# Tuning a nanobody against coiled-coil domain-containing protein 94

The target was coiled-coil domain-containing protein 94 from Linum trigynum, possibly just one domain of it.

Target sequence: MENPPRLARTIRAILPVSVRCDTCQGYMYKGSKFNIGKEEVAGEAYLGIPIWRLHFRCSHCLSAFTIKSDPKNSEFVAETGATRQRNLELEQLRAALDEVEVAALEG

Starting nanobody (VHH): DVQLVESGGGLVNPGGSLRLSCAASGRTSSTSVMGWFRQAPGKEREFVVAISSRGGTLDAVSLEGRFTISRDNAKNTVYLQINSLRPEDTAVYYCASTDGGGSYGIEYSEEWDYWGQGTLVTVSS

Backbone model:
Amino acid sequence: MENPPRLARTIRAILPVSVRCDTCQGYMYKGSKFNIGKEEVAGEAYLGIPIWRLHFRCSHCLSAFTIKSDPKNSEFVAETGATRQRNLELEQLRAALDEVEVAALEG
Amino acid sequence: DVQLVESGGGLVNPGGSLRLSCAASGRTSSTSVMGWFRQAPGKEREFVVAISSRGGTLDAVSLEGRFTISRDNAKNTVYLQINSLRPEDTAVYYCASTDGGGSYGIEYSEEWDYWGQGTLVTVSS
Repeated sequence: MENPPRLARTIRAILPVSVRCDTCQGYMYKGSKFNIGKEEVAGEAYLGIPIWRLHFRCSHCLSAFTIKSDPKNSEFVAETGATRQRNLELEQLRAALDEVEVAALEG
Repeated sequence: DVQLVESGGGLVNPGGSLRLSCAASGRTSSTSVMGWFRQAPGKEREFVVAISSRGGTLDAVSLEGRFTISRDNAKNTVYLQINSLRPEDTAVYYCASTDGGGSYGIEYSEEWDYWGQGTLVTVSS
């Protein structure tokens, strides 16, 4: 697998959607922090809004995956190497609400 | 603040093997990635291998599997097994660590937060 180009610096960002890695089947949750590469997809735009490709590495196995912006739908889509997991976002929300509830009772 | 201490460097004959250790102490993250870089005399520091907190590994394309990283989470220690040593493997080997998920730029030294002092490996010619 070819190394990504060094045109864009690595930036710190959050995972915009929850995914399962296609290589190792490990889960990664929306909101997790990553150091990513960001590049504009050449020749693609929606009403003048650039389409961005975000380059990640799986936090479990270090395999590369990509996510593209989807400005038409105000979303992000899993492109290569990972599969969107909408059910994990609901589970993550439930767990976060439980944690806030426990903290309030202890405080 | 993570402290990294390498050990295991020394003089070896060509074709030999060597195992380096890197003990981590201080505040470590459950998502930290650890790895090894090396710097030969007169050259820039170059990526060797990395291991995720879950045991996934990535090595430099050119090393043909001669360098194997492993991790003992109970001891907060990573190991670098170097096999079939060649004179061109002579370098100072550095352990490194970075916090937060997977890193896109893992091959670039500037993406790593913490560094050890290095341990010298010399392969006789």

The site comprised strands, including the target's K33 to G37 and H55 to C58, and loops bearing R6, T10 and H60. The binder met it through CDR2 and CDR3. Numbering runs sequentially along each chain, not by an antibody scheme.

Nothing was measured: the structures were computed, and every outcome was inferred from them. Each variant was built on the best design so far, the incumbent, and compared with it.

## 1. G105D

The binder's G105, in CDR3, only grazed the target's T10. Binding-wise, the G105D variant was predicted to be impaired. Aspartate formed a salt bridge with the target's R6 and a hydrogen bond to T10, so the contacts do not explain the loss. The loop may have needed glycine's backbone freedom, and G105 stayed.

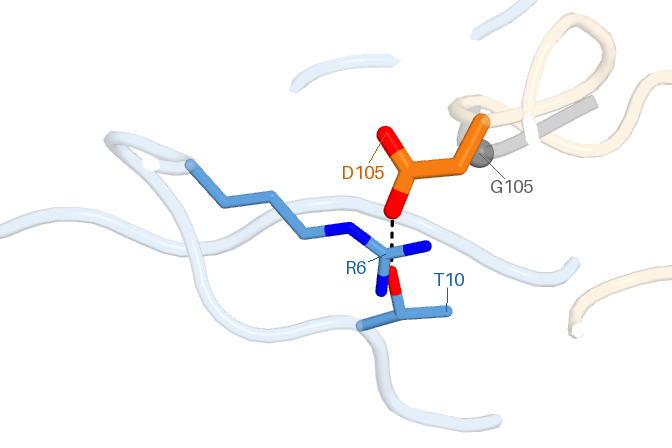
G105D beside the target's R6 and T10, with the old side chain gray, the new one orange and target residues blue. Only one of the repeated predictions is pictured each time, with dashes for its possible hydrogen bonds; the text counts only contacts that most of the models share.

## 2. Y104H

In CDR3, Y104 lay against the target's P4, I36, G37 and H55 and hydrogen-bonded to the backbones of P5 and N35. Where Y104H was made, predicted affinity was preserved. Histidine kept the N35 backbone bond and most of the packing, and added hydrogen bonds to the target's T10 and G37. A smaller ring apparently sufficed, but without a gain tyrosine remained.

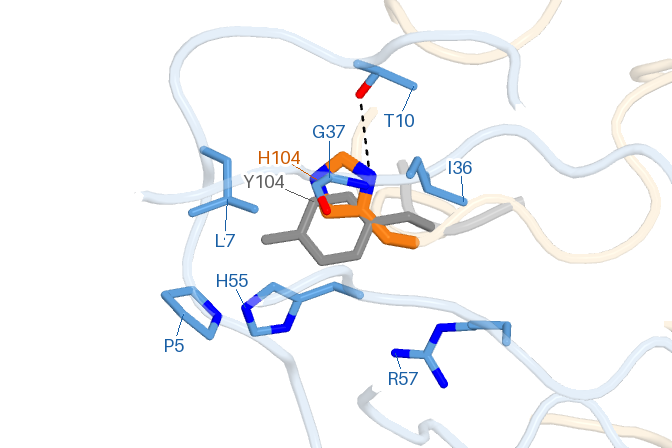
Y104H among the target's L7, T10, I36, G37 and H55.

## 3. S103T

The neighboring S103 made only glancing contact with the target's N35 and R57. With S103T included, the binder was expected to outbind the incumbent. Threonine both packed against and hydrogen-bonded to N35, and the binder's G102 gained a backbone bond to that residue. The branched side chain probably steadied CDR3 along the target strand. This variant became the incumbent.

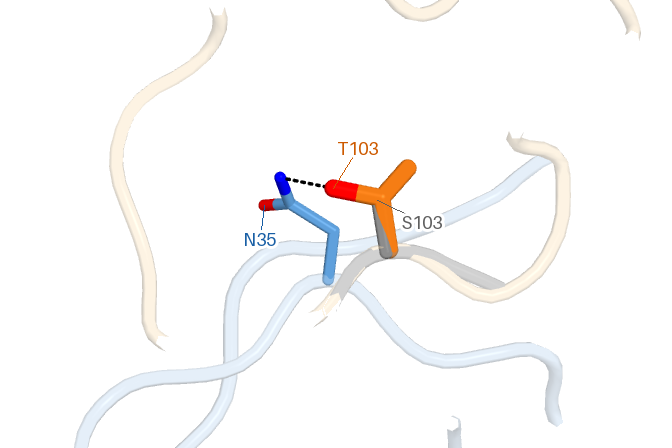
S103T next to the target's N35.

## 4. G100V

G100, earlier in CDR3, hardly reached the target's R12. Here G100V raised predicted binding. Valine nestled against the target's R12, K33, F34 and N35, where the phenyl ring and the arginine and lysine stems offer nonpolar surface. Covering it likely outweighed two losses, the hydrogen bond from the binder's T103 and a salt bridge from its E111. V100 was carried forward.

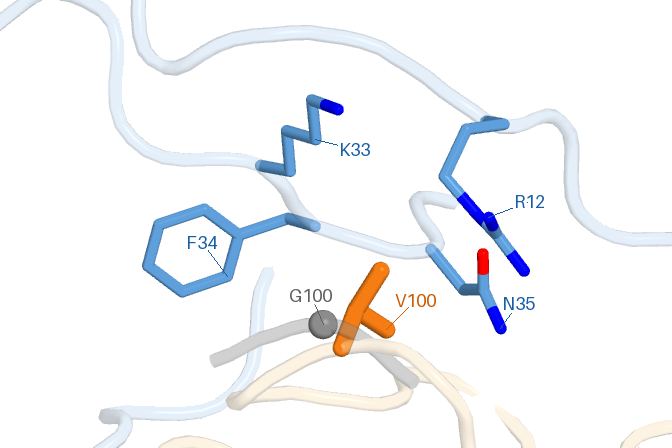
G100V with the target's R12, K33, F34 and N35.

## 5. G102Q

The binder's G102 paired backbone to backbone with the target's N35. Carrying G102Q, the binder was predicted to bind far less readily. Glutamine touched the target's F34, but the pairing disappeared, as did N35 packing by the binder's V100 and T103 and a CDR2 backbone bond to the target's H60. The long side chain seemingly displaced both loops, and it was dropped.

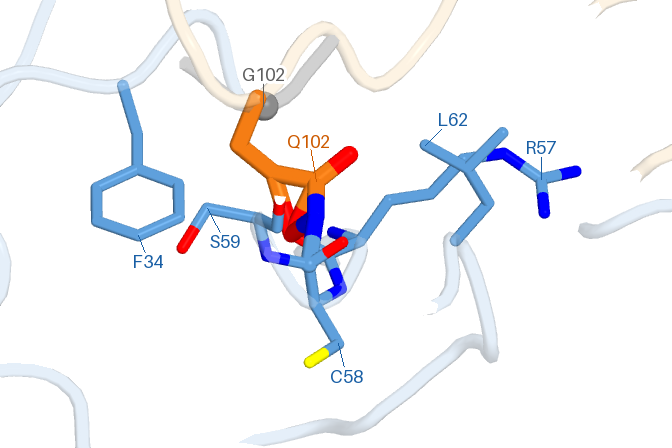
G102Q near the target's F34, R57, C58, S59 and L62.

## 6. Y108P

Y108 in CDR3 rested on the target's R6. In the modelled binding, the Y108P variant was impaired. Proline found no lasting target contact, and the binder's I106 came off the target's R57. Losing a ring that lay against arginine, while constraining the backbone, plausibly accounted for this. Tyrosine was retained.

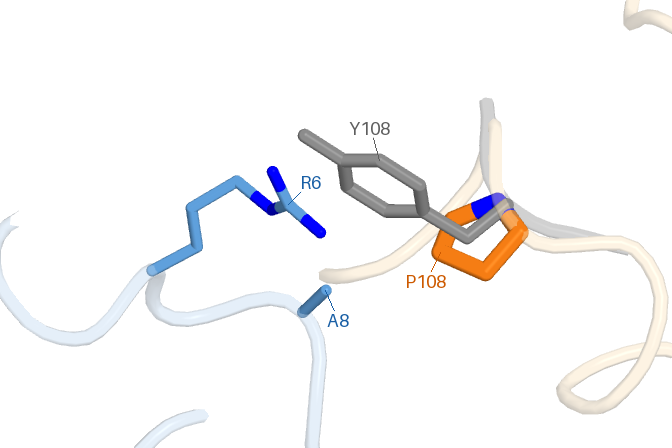
Y108P near the target's R6 and A8.

## 7. V100M + D113W

The binder's V100 covered the target's R12, K33, F34 and N35, while its D113 formed a salt bridge with R12. Where V100M + D113W was made, computed affinity slipped. Methionine reached the same partners as valine, and tryptophan replaced the salt bridge with packing. Methionine's flexibility or tryptophan's bulk could have been responsible, but neither was tested alone. Both were discarded.

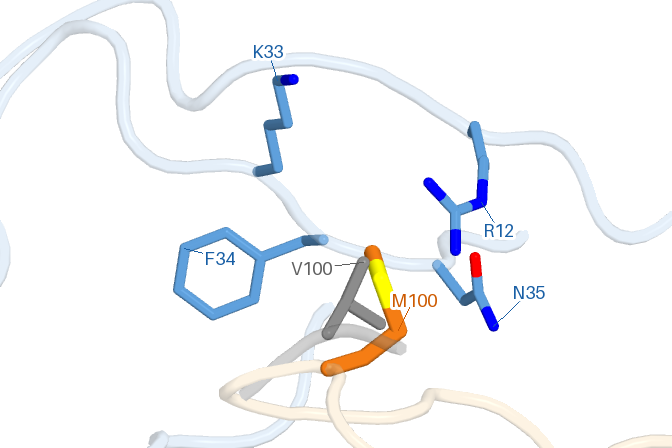
V100M against the target's R12, K33, F34 and N35.

## 8. D99E

D99 in CDR3 just brushed the target's R12. With D99E included, the binder was expected to track the incumbent closely. The longer glutamate reached R12 and formed a salt bridge. Such pairs often gain little, because both charges must shed water to meet. The incumbent stood.

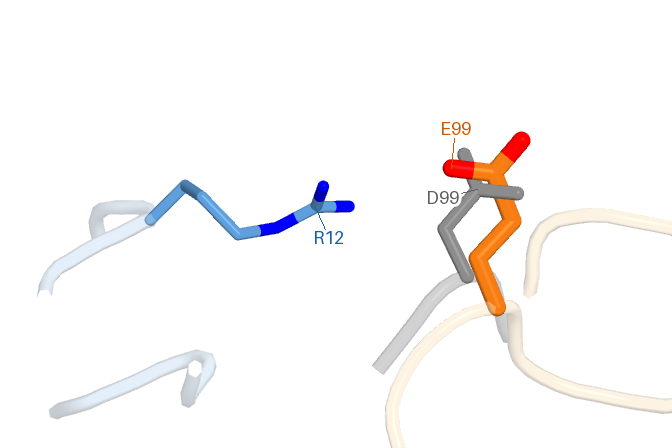
D99E beside the target's R12.

## 9. V100I

The binder's V100 still sat on the target's R12, K33, F34 and N35. Here V100I kept predicted binding steady. Isoleucine made the same contacts, and the binder's T103 regained its hydrogen bond to N35. Either branched hydrophobic residue seemed to cover the patch adequately, so valine stayed.

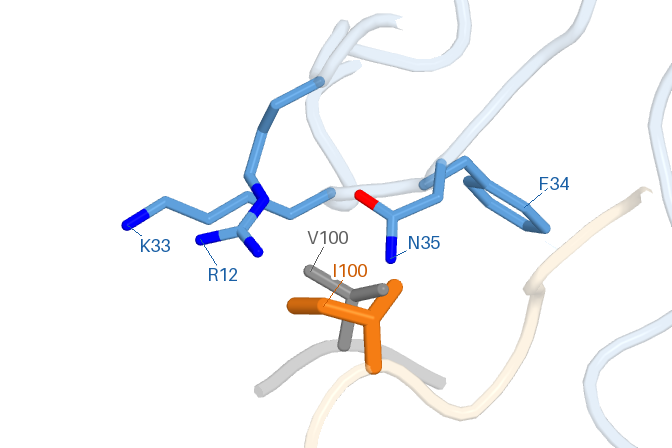
V100I with the target's R12, K33, F34 and N35.

## 10. G102F

The binder's G102 still held its backbone bond to the target's N35. Given G102F, the binder was predicted to bind far less readily. That bond survived, but the ring gained no steady packing, and the binder's E111 lost its hydrogen bond to the target's T10. These contacts hardly explain so large a drop, though together with G102Q it suggested little room for large side chains. The change was rejected.

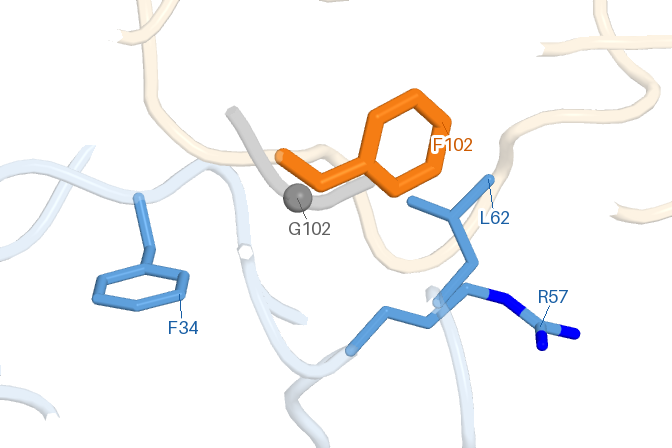
G102F near the target's F34, R57 and L62.

## 11. D113Q

D113, late in CDR3, was salt-bridged to the target's R12. Binding-wise, the D113Q variant was predicted to be unchanged. Glutamine made no persistent target contact, while the binder's T103 recovered its hydrogen bond to the target's N35. The salt bridge therefore looked dispensable, and its loss alone was unlikely to explain the V100M + D113W result. Aspartate remained.

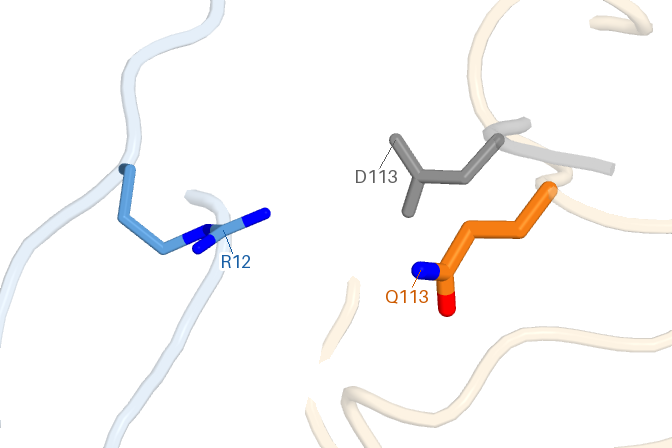
D113Q near the target's R12.

## 12. G56Q + E111Y

G56 in CDR2 shared a backbone hydrogen bond with the target's H60, and E111 in CDR3 packed against and hydrogen-bonded to the target's T10. Where G56Q + E111Y was made, predicted affinity fell steeply. Tyrosine kept both kinds of T10 contact. Glutamine touched the target's C61 but lost the H60 bond, and the binder's L58 left the target's L62. That hinted at a disturbed CDR2, although the two effects could not be separated. Neither change was kept.

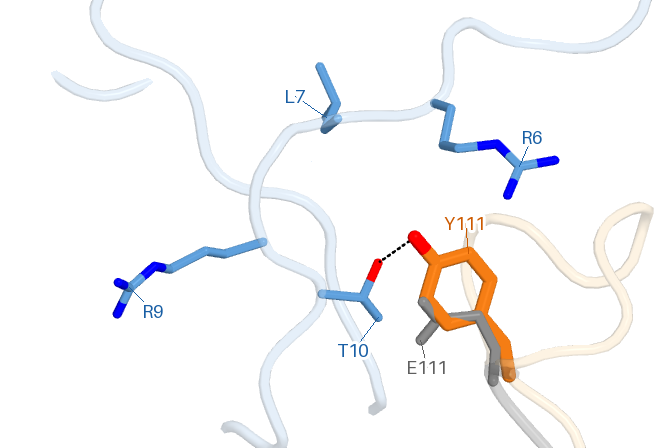
E111Y with the target's R6, L7, R9 and T10.

## 13. S52G

S52 in CDR2 hydrogen-bonded to the backbone of the target's H60 and leaned on H60 and L62. With S52G included, the binder was expected to outbind the incumbent. Glycine itself scarcely touched the target, but the binder's S53 and R54 gained backbone bonds to the target's S59 and H60, respectively, and S53 also hydrogen-bonded to H60. Removing the side chain probably let CDR2 settle closer, outweighing a lost salt bridge between the binder's E110 and the target's R6. This became the incumbent.

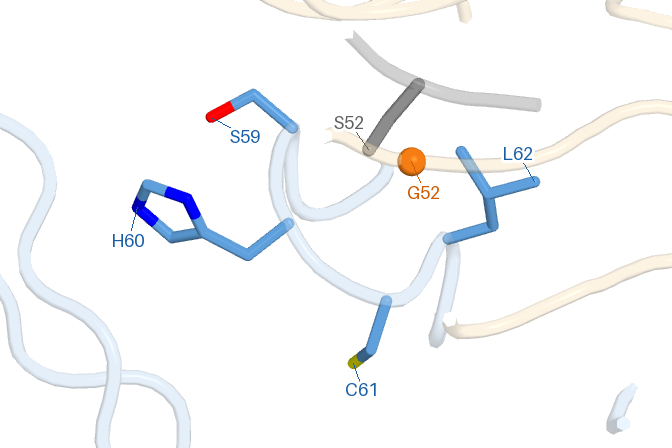
S52G beside the target's S59, H60, C61 and L62.

## 14. Y104F

By now the binder's Y104 contacted the target's P4, L7, T10, I36, G37 and H55, with hydrogen bonds to P5, N35 and R57. Here Y104F left computed binding steady. Phenylalanine lost the contacts from P4 to T10 but kept the rest. As with histidine, a ring and the backbone bonding appeared to matter more than the hydroxyl. Tyrosine was kept.

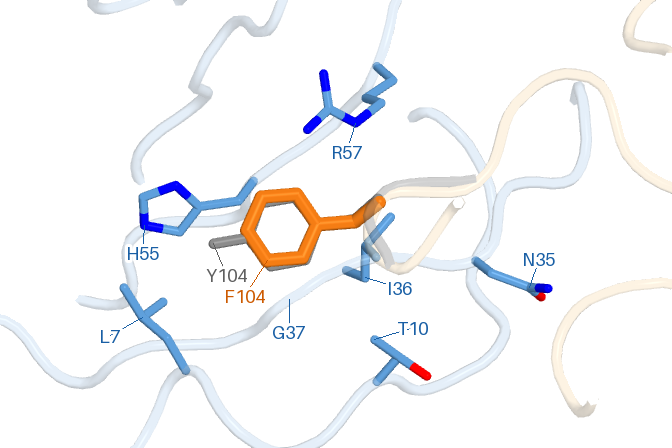
Y104F among the target's L7, T10, N35, I36, G37, H55 and R57.

## 15. G101S + G102T

The binder's G101 and G102 paired with the backbone of the target's K33 and N35, respectively. Carrying G101S + G102T, the binder was predicted to bind more readily. Both pairings held. Serine added a hydrogen bond to the K33 backbone and touched the target's F34, while threonine bonded to the target's R57 backbone and packed against R57 and S59. A compact polar residue apparently fitted where glutamine and phenylalanine had not, though S101 or the earlier S52G may have helped. The pair shared the credit and was carried forward.

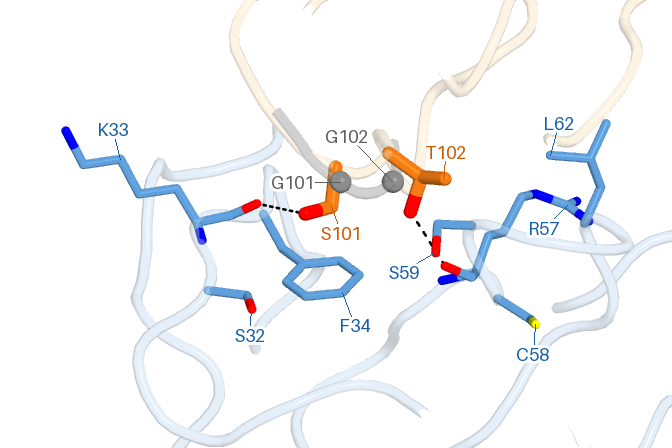
G101S + G102T with the target's K33, F34, R57, S59 and L62.

## 16. G52Q

The binder's G52 made only faint contact with the target's S59 to L62. In predicted binding, the G52Q variant was severely impaired. Glutamine hydrogen-bonded to the target's S59 backbone and packed against S59, H60 and L62. However, the binder's S53 lost its backbone bond to S59, and its V33 in CDR1 lost contact with S59 and L62. The side chain likely acted as a wedge, and glycine stayed.

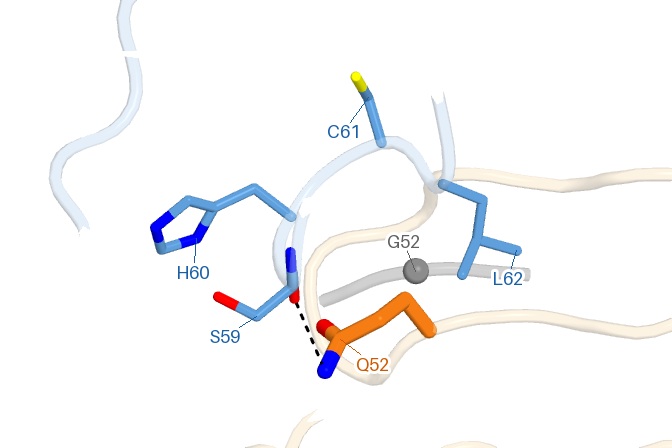
G52Q against the target's S59, H60, C61 and L62.

## What the target wants from a binder

The best design carried S52G + G100V + G101S + G102T + S103T. Its interface was confidently modelled, and it was predicted to bind far better than the start.

Final sequence: DVQLVESGGGLVNPGGSLRLSCAASGRTSSTSVMGWFRQAPGKEREFVVAIGSRGGTLDAVSLEGRFTISRDNAKNTVYLQINSLRPEDTAVYYCASTDVSTTYGIEYSEEWDYWGQGTLVTVSS

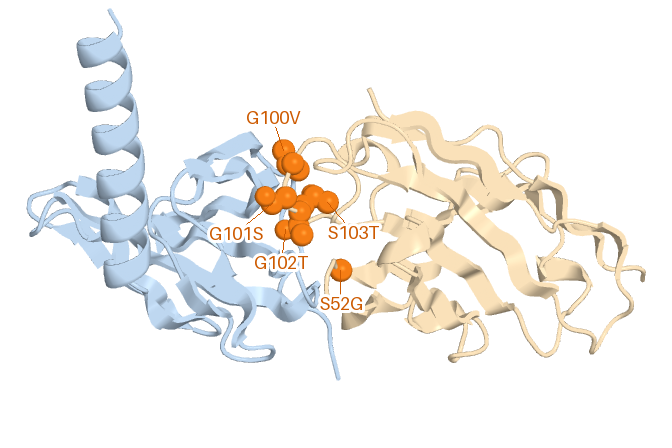
The final complex, with the target pale blue, the binder pale orange and side chains that differ from the start as orange spheres.

The predictions favored close backbone pairing in two places: CDR3 along the target's K33 to N35, and CDR2 against its S59 and H60. In CDR3, they favored valine or isoleucine at 100, serine and threonine together at 101 and 102, threonine at 103, and an aromatic ring at 104 over the target's I36 and H55. In CDR2, they favored glycine at 52. The binder's V33, L58 and I106 supplied nonpolar contact around the target's L62, and its Y108 lay on the target's R6.

The predictions disfavored large side chains at binder positions 52 and 102, aspartate at 105, proline at 108, and the pairs V100M + D113W and G56Q + E111Y. Added salt bridges to the target's arginines brought no predicted gain. The gains went instead with small side chains that appeared to let the backbones meet.